The binder, a nanobody, covers a surface of a DUF3892 domain-containing protein made up of several strands, neighbouring loops and the start of a helix. All structures and binding outcomes described here come from computational prediction, not from measurement.

Target sequence: MTLRITGRREDENGANTHYRLSDGRIVTRAEAVKMCENGELPNYHIYERDGIKYLRDNPDTSEMDNIDNQPLI

Starting nanobody: QVQLQESGGGLVQPGGSLRLSCAASGLTLRDYQMGWFRQAPGKEREFVAMIIWSIGNTDYADSVKGRFTISRDNGKNTVYLQMDSLKPEDTAVYYCAAQYIGEDYESTGLEDFSWGQGTQVTVSS

Computed backbone of the complex, before any changes:
């Protein structure tokens, strides 16, 4: 089954630092970007701003699966 | 290093219940998540449930949601998996797992987990 993000951890500025995946792992944002670049997170894409890469939901994902709707961990 | 000891497996009829326990020894689990994976014969090990020790947040595989409940006893360094409405497809060896998730955590995938020895759950009529 396709891996999904099921939780998120934020720093004090509200930026995501870690993600929980549907296979039970908690990974850093850097690792999640690497996984996405390797095709392991097909429901997400890489968005780069000011030289920083981060994950964004693909346009046709449901709101329930949106990263921003996942619980803080 | 965390050491994990599972118990509670056994043989049960479809529709029955079991409660698995996993005792962690050697460390305070404040910066860990703990939970369960399972492996059926000829299949890869798969996620079942996890609980983040410090905050109590839980997550479940879709195949067990509504039937399984993970919980913890902070005073005993123990996590539990209550398994209700068991089906033959739940038959597997269940492994307790723990992952360090402190602020200095560096992810390396499934190699980050400490594993128990496994306990057999068999659901058969």
């Amino acid at each position: 089954m396709t891996l999904r993000i099921t939780g998120r951890r934020e720093d004090e500025n509200g930026a995501n630092t870690h993600y929980r995946l549907s296979d039970g792992r908690i990974v850093t944002r850097a690792e999640a970007v690497k996984m996405c670049e390797n095709g392991e997170l097909p429901n997400y894409h890489i968005y780069e701003r000011d030289g920083i890469k981060y994950l964004r939901d693909n346009p046709d994902t449901s709101e329930m699966d949106n990263i921003d709707n996942q619980p803080l961990i | 290093q965390v050491q994990l000891q599972e118990s509670g497996g056994g043989l049960v009829q479809p529709g029955g219940s079991l409660r698995l326990s996993c005792a962690a020894s050697g460390l305070t689990l404040r910066d860990y998540q703990m939970g369960w994976f399972r492996q059926a014969p000829g299949k890869e090990r798969e996620f079942v449930a996890m609980i983040i020790w410090s905050i109590g947040n839980t997550d479940y595989a879709d195949s067990v949601k509504g039937r399984f409940t993970i919980s913890r006893d902070n005073g005993k360094n123990t996590v539990y998996l209550q398994m209700d409405s068991l089906k033959p497809e739940d038959t597997a060896v269940y492994y307790c797992a723990a992952q360090y998730i402190g602020e200095d955590y560096e992810s390396t995938g499934l190699e980050d987990f400490s594993w128990g020895q496994g306990t057999q759950v068999t659901v058969s009529s």

Numbering is sequential along each chain, and residues belong to the binder unless marked as the target's. Each design is compared with the parent sequence, the best obtained so far.

The first design combines I52L in CDR2 with G102K in CDR3. I52 rests on target I73, while G102 only grazes target R9. The replacements are predicted to spare affinity, and the parent sequence stays. In a shifted pose, K102 reaches target H18 and E31, but L52 packs loosely and I101 loses its bond to target R9, so gains and losses may cancel.

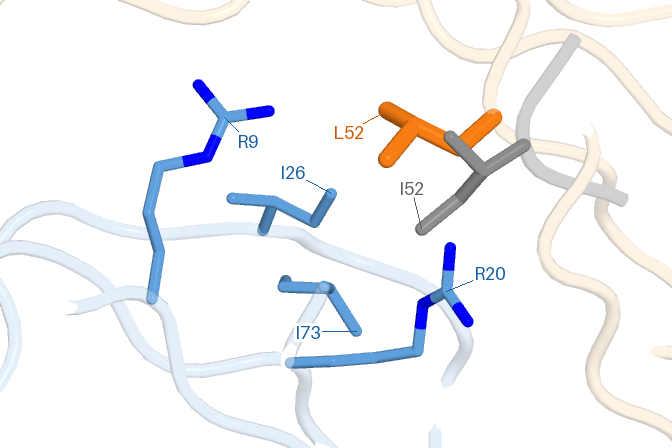
I52L near target R9, R20, I26 and I73, with the old side chain gray, the new one orange and target residues blue. Each close-up shows one of several predicted models, with close polar atoms joined by dashes; some don't hold up in repeat predictions, and the text doesn't count them.

I52L is next paired with L110I, at a CDR3 leucine lying against target R25. In this variant, the predicted interaction is weakened, and no reliable pose emerges. Isoleucine branches closer to the backbone and may fit poorly at 110, although its effect is not isolated.

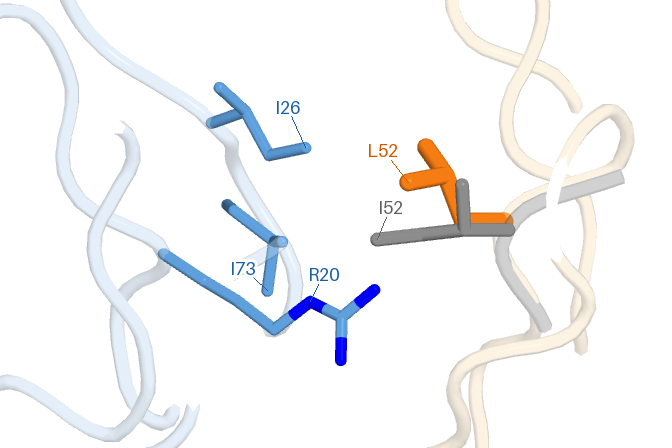
I52L beside target R20, I26 and I73.

Y100K, Y105P and E106D all fall in CDR3, where Y105 hydrogen-bonds to the backbone of target I26 and the other two lack steady contacts. This binder outperforms the parent sequence in predicted binding and replaces it. The pose shifts: P105 packs against target T17 and forms a backbone bond with target A30, D106 pairs with target R29, and K100 remains free. Proline may stiffen the loop usefully, but the three replacements share the credit.

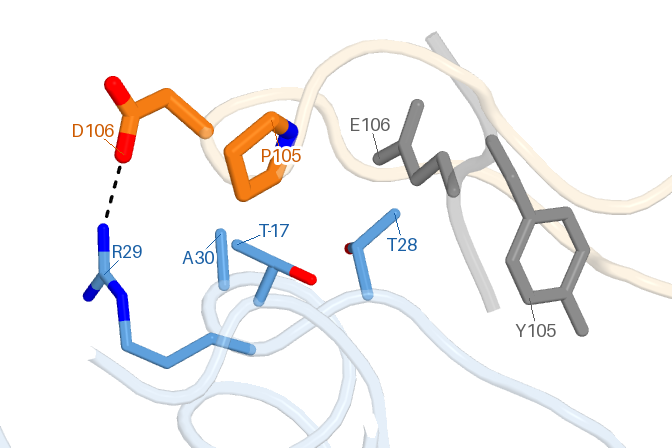
Y105P and E106D near target T17, R29 and A30, with the old binder superimposed on the new pose.

S54N alters a CDR2 residue with no stable contact, and G102K a glycine whose backbone now bonds to target H18. The variant is predicted to bind more strongly and becomes the parent sequence. K102 keeps that bond, N54 stays unengaged, and D112 gains a salt bridge with target R25, suggesting an indirect benefit.

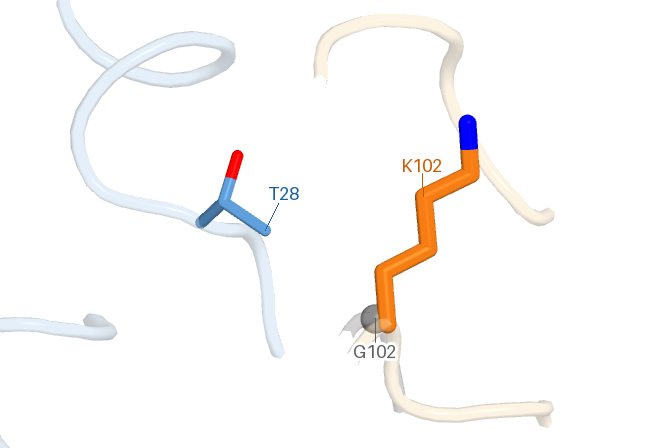
G102K beside target T28.

Q99W and F113T change two CDR3 residues that contact target R25. Q99 also packs on target I26 and bonds to its backbone, while F113 covers target G24. Against the target, the variant is predicted to perform far worse, and it yields no dependable pose. Tryptophan may crowd the strand, and threonine offers much less packing surface than phenylalanine.

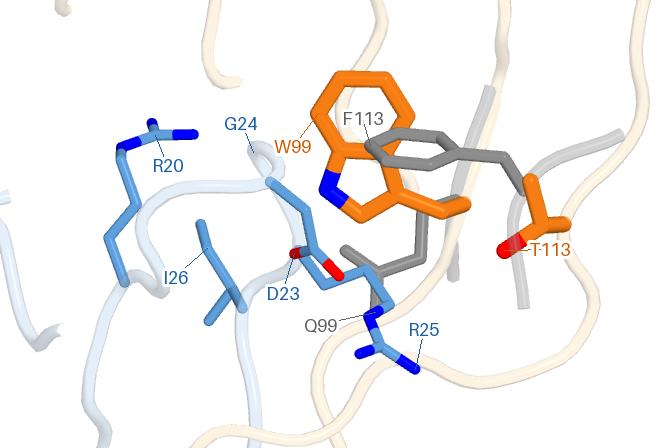
Q99W and F113T near target G24, R25 and I26, overlaid on the parent pose.

I55S affects a CDR2 residue skimming target R9 and I73, and Q99T the glutamine bonded to target I26. With both present, the binder's hold is expected to loosen greatly. Neither new residue makes a steady contact, and threonine is probably too short to reach the strand.

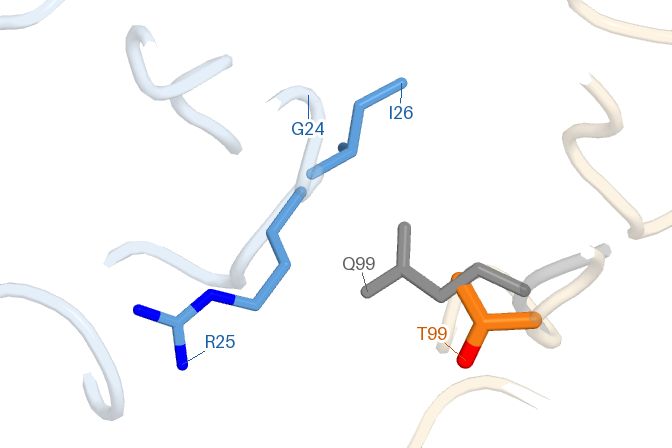
Q99T beside target G24, R25 and I26.

I52T and S107R replace an isoleucine now packed against target I26 and I73 and a CDR3 serine whose backbone bonds to target T28. The replacements severely compromise predicted affinity, leaving the pose uncertain. Threonine is more polar than these hydrophobic partners favor, and arginine may be too bulky at 107.

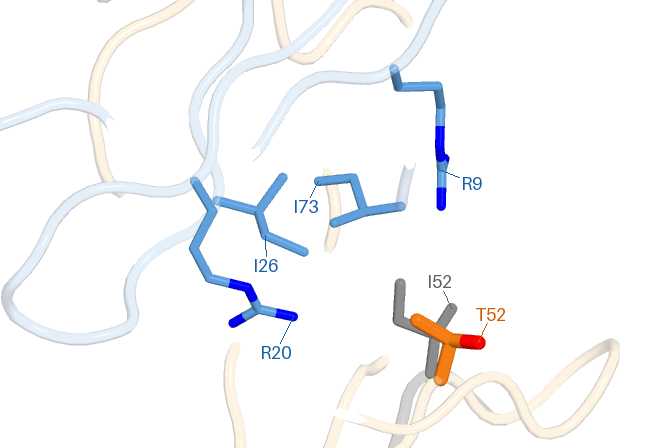
I52T near target I26 and I73, overlaid on the parent pose.

L110I and F113V alter two residues lying on target R25, which also touch target E31 and G24, respectively. In this variant, the modelled interaction is greatly weakened and has no settled geometry. Both new side chains branch near the backbone and may cover the arginine's long stem less well.

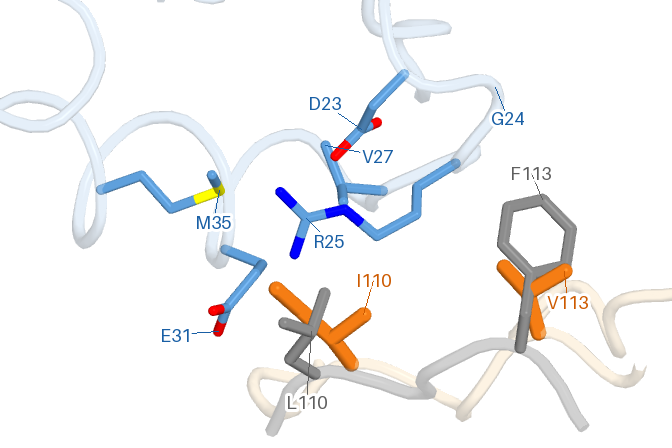
L110I and F113V around target G24, R25 and E31.

I52L returns with F113Q, changing the contacts with target I26 and I73 and with target G24 and R25. This binder falls far below the parent sequence in predicted binding. L52 only brushes its partners, Q113 retains target R25 alone, and the D112 salt bridge disappears. Loss of the aromatic ring is a plausible cause, since I52L was tolerated in the first design.

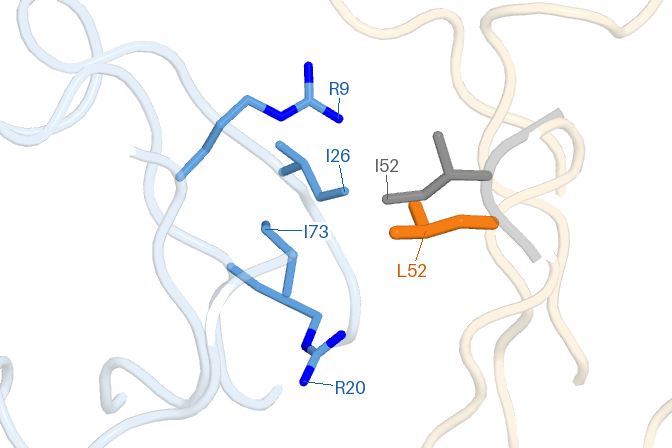
I52L among target R9, R20, I26 and I73.

In CDR3, I101T replaces a residue packed on target I26, and E103V one at the fringe of target H18. The variant is predicted to bind much less strongly. T101 still meets target I26 and the V103 backbone bonds to target H18, but Q99 and D112 lose their contacts with target R25. Reduced hydrophobic cover at 101 may contribute.

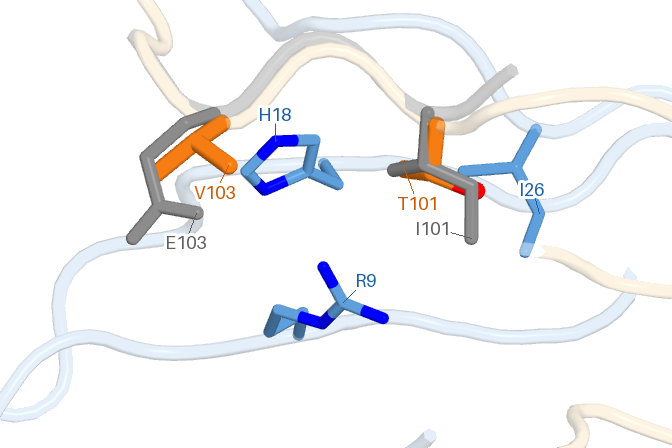
I101T and E103V near target R9, H18 and I26.

R30S in CDR1 and N54G alter residues without steady contacts, while P105S replaces the proline against target T17 and A30. Against the target, the variant performs far worse in the prediction, with no credible pose. Added flexibility at 105 or 54 could be responsible.

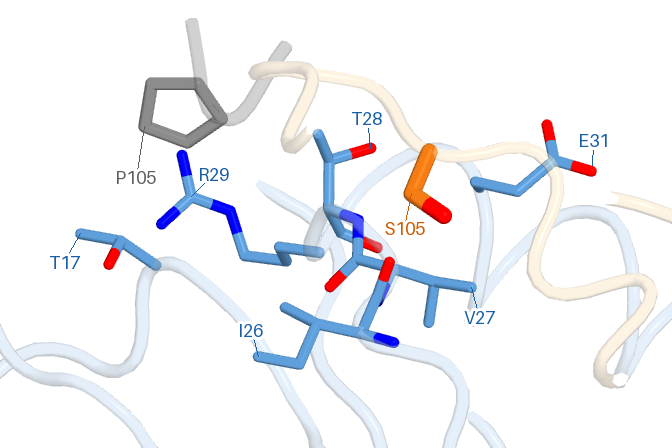
P105S near target T17, T28 and R29, overlaid on the parent pose.

D59Q changes the CDR2 aspartate paired with target R20, and G109R a CDR3 glycine whose backbone bonds to target E31. With these in place, the hold is expected to loosen sharply, and the pose is unresolved. Glutamine cannot form the salt bridge, and position 109 may have little room for a side chain.

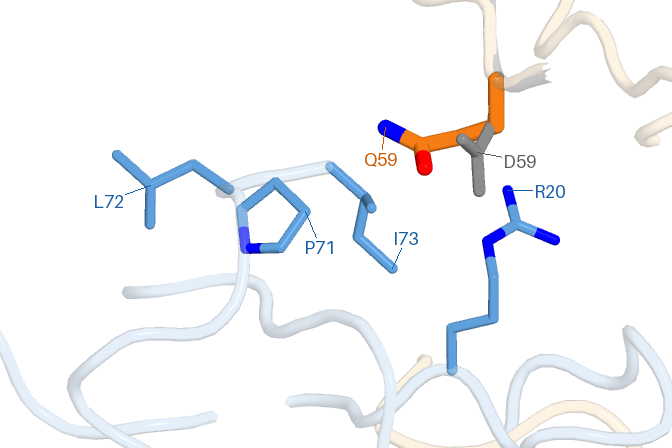
D59Q near target R20 and I73, overlaid on the parent pose.

T108N and G109D change neighbours that contact target A30 and E31, respectively. The pair compromises predicted affinity. N108 keeps its packing, but D109 loses the backbone bond, perhaps because aspartate both restricts the loop and repels the target glutamate.

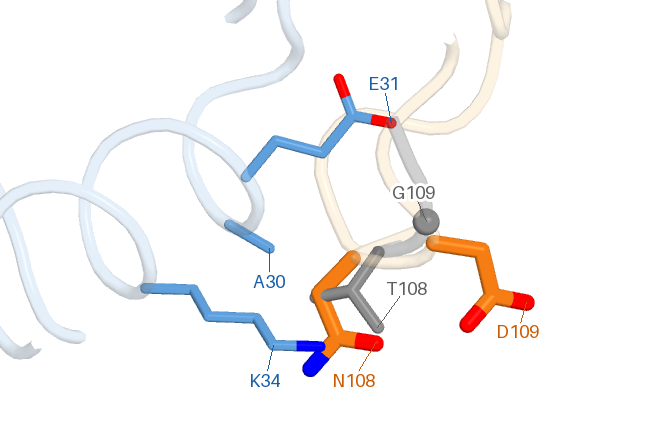
T108N and G109D beside target A30, E31 and K34.

I52V shortens the side chain on target I26 and I73, while D104N alters a CDR3 residue in marginal contact with target T28. The predicted interaction is much weaker in this variant, which cannot be placed reliably. Valine may be too small to span both isoleucines, though the lost charge at 104 could also matter.

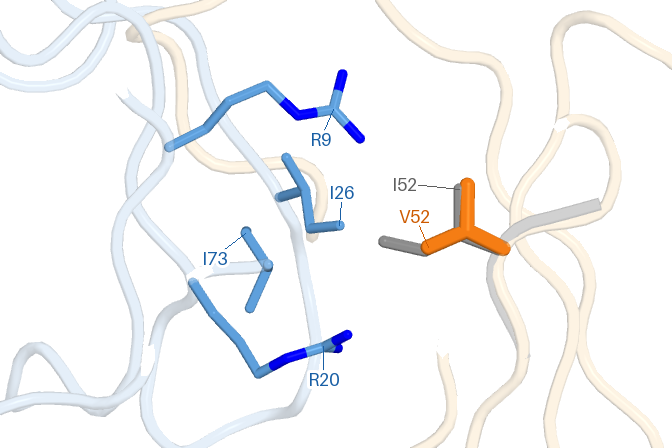
I52V near target I26 and I73, overlaid on the parent pose.

Q99W and G109N replace the residues hydrogen-bonded to target I26 and E31. This binder greatly underperforms the parent sequence in predicted binding and adopts no clear pose. The result again suggests that both sites have little space for extra bulk.

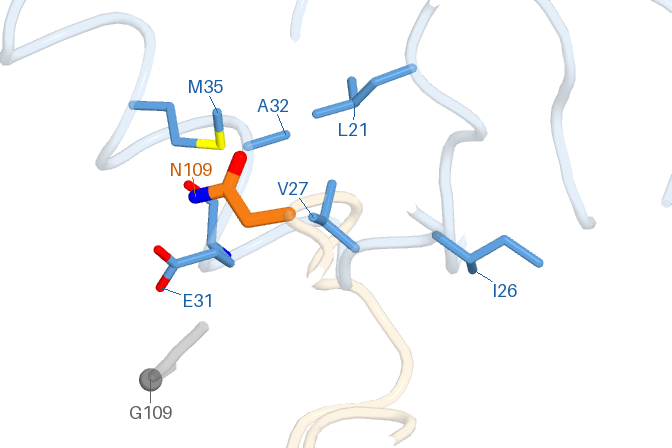
G109N near target V27, E31 and M35, overlaid on the parent pose.

L29S changes a CDR1 residue with no steady contact, and I52L the one resting on target I26 and I73. The variant is predicted to bind more strongly and becomes the parent sequence. L52 keeps both contacts, D31 gains a salt bridge with target R9, and framework F47 packs on target D23 and G24, although Q99 and D112 release target R25. S29 remains unengaged but may let CDR1 reposition; neither replacement is isolated.

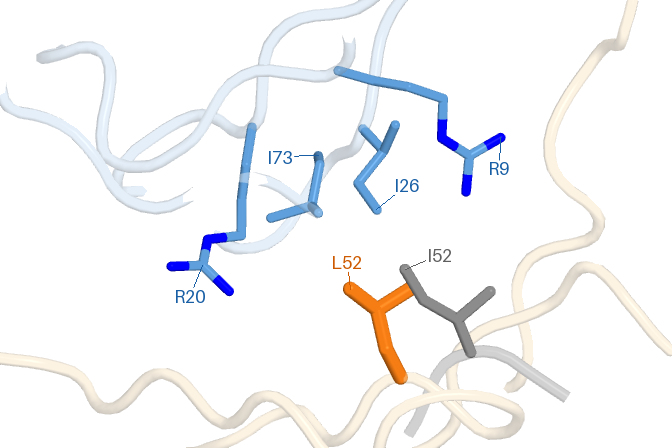
I52L amid target R9, R20, I26 and I73.

D31E, D104E and P105G alter the partner of target R9, a residue grazing target T28, and the proline against target T17 and A30. Against the target, predicted performance is far worse. The binder's E31 preserves the salt bridge, but E104 approaches the like-charged target D11, G105 makes only faint contact, and the bridges to target R20 and R29 vanish. Repulsion and a looser loop are both plausible causes.

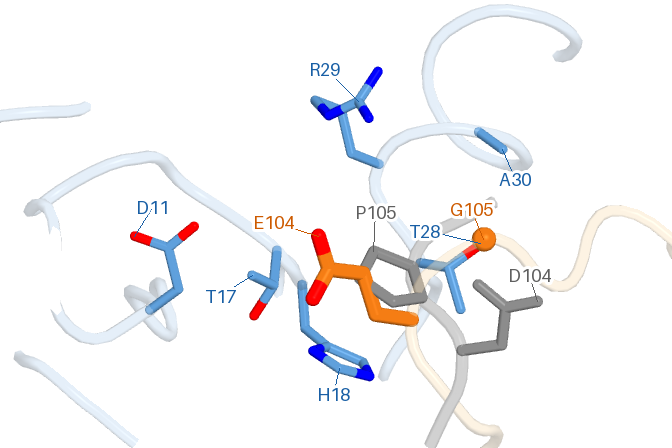
P105G and D104E near target D11, T17 and A30.

D31S, L52R and D104E change the residues facing target R9, target I26 and I73, and target T28, respectively. With all three present, the hold is expected to loosen drastically, and no trustworthy pose results. Serine forfeits the salt bridge, while arginine probably brings an unwelcome charge to a hydrophobic patch bordered by target arginines.

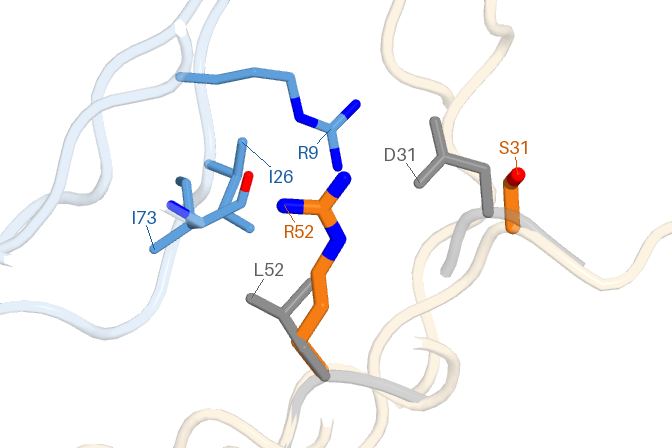
L52R and D31S near target R9, I26 and I73, overlaid on the parent pose.

The best design carries L29S, I52L, S54N, Y100K, G102K, Y105P and E106D. It is predicted to bind far better than the starting nanobody, with a confidently modelled interface.

Final sequence: QVQLQESGGGLVQPGGSLRLSCAASGLTSRDYQMGWFRQAPGKEREFVAMILWNIGNTDYADSVKGRFTISRDNGKNTVYLQMDSLKPEDTAVYYCAAQKIKEDPDSTGLEDFSWGQGTQVTVSS

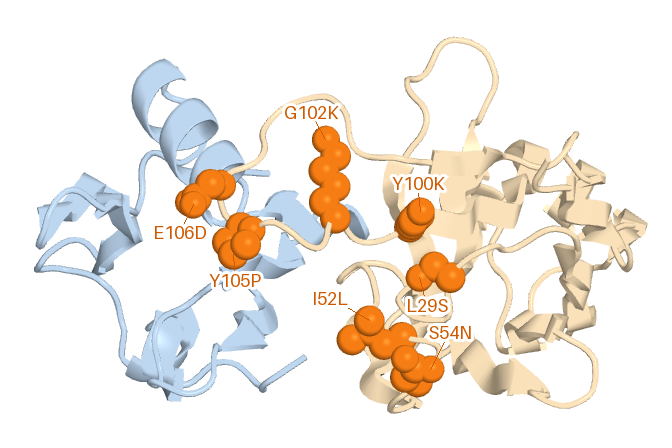
The final complex, with the target pale blue, the binder pale orange and side chains that differ from the start as orange spheres.

The predictions favor a hydrophobic centre surrounded by acidic partners for the target's arginines. Leucine or isoleucine at 52, with I55 and I101, covers target I26 and I73. Q33 and Q99 bond to the backbone of target G24 and I26, while F47 and F113 pack on target D23 to R25. Around them, D62, D31, D59, E111 and D106 pair with target R4, R9, R20, R25 and R29, respectively. Along target T28 to E31, CDR3 relies largely on backbone bonds, and the favored loop has proline at 105, serine at 107 and glycine at 109.

Because every design combines replacements, individual preferences remain inferences. The predictions disfavor smaller or charged residues at 52, replacing Q99 or P105, losing the ring at 113, isoleucine at 110, side chains at 109, and removing the acids that face target arginines.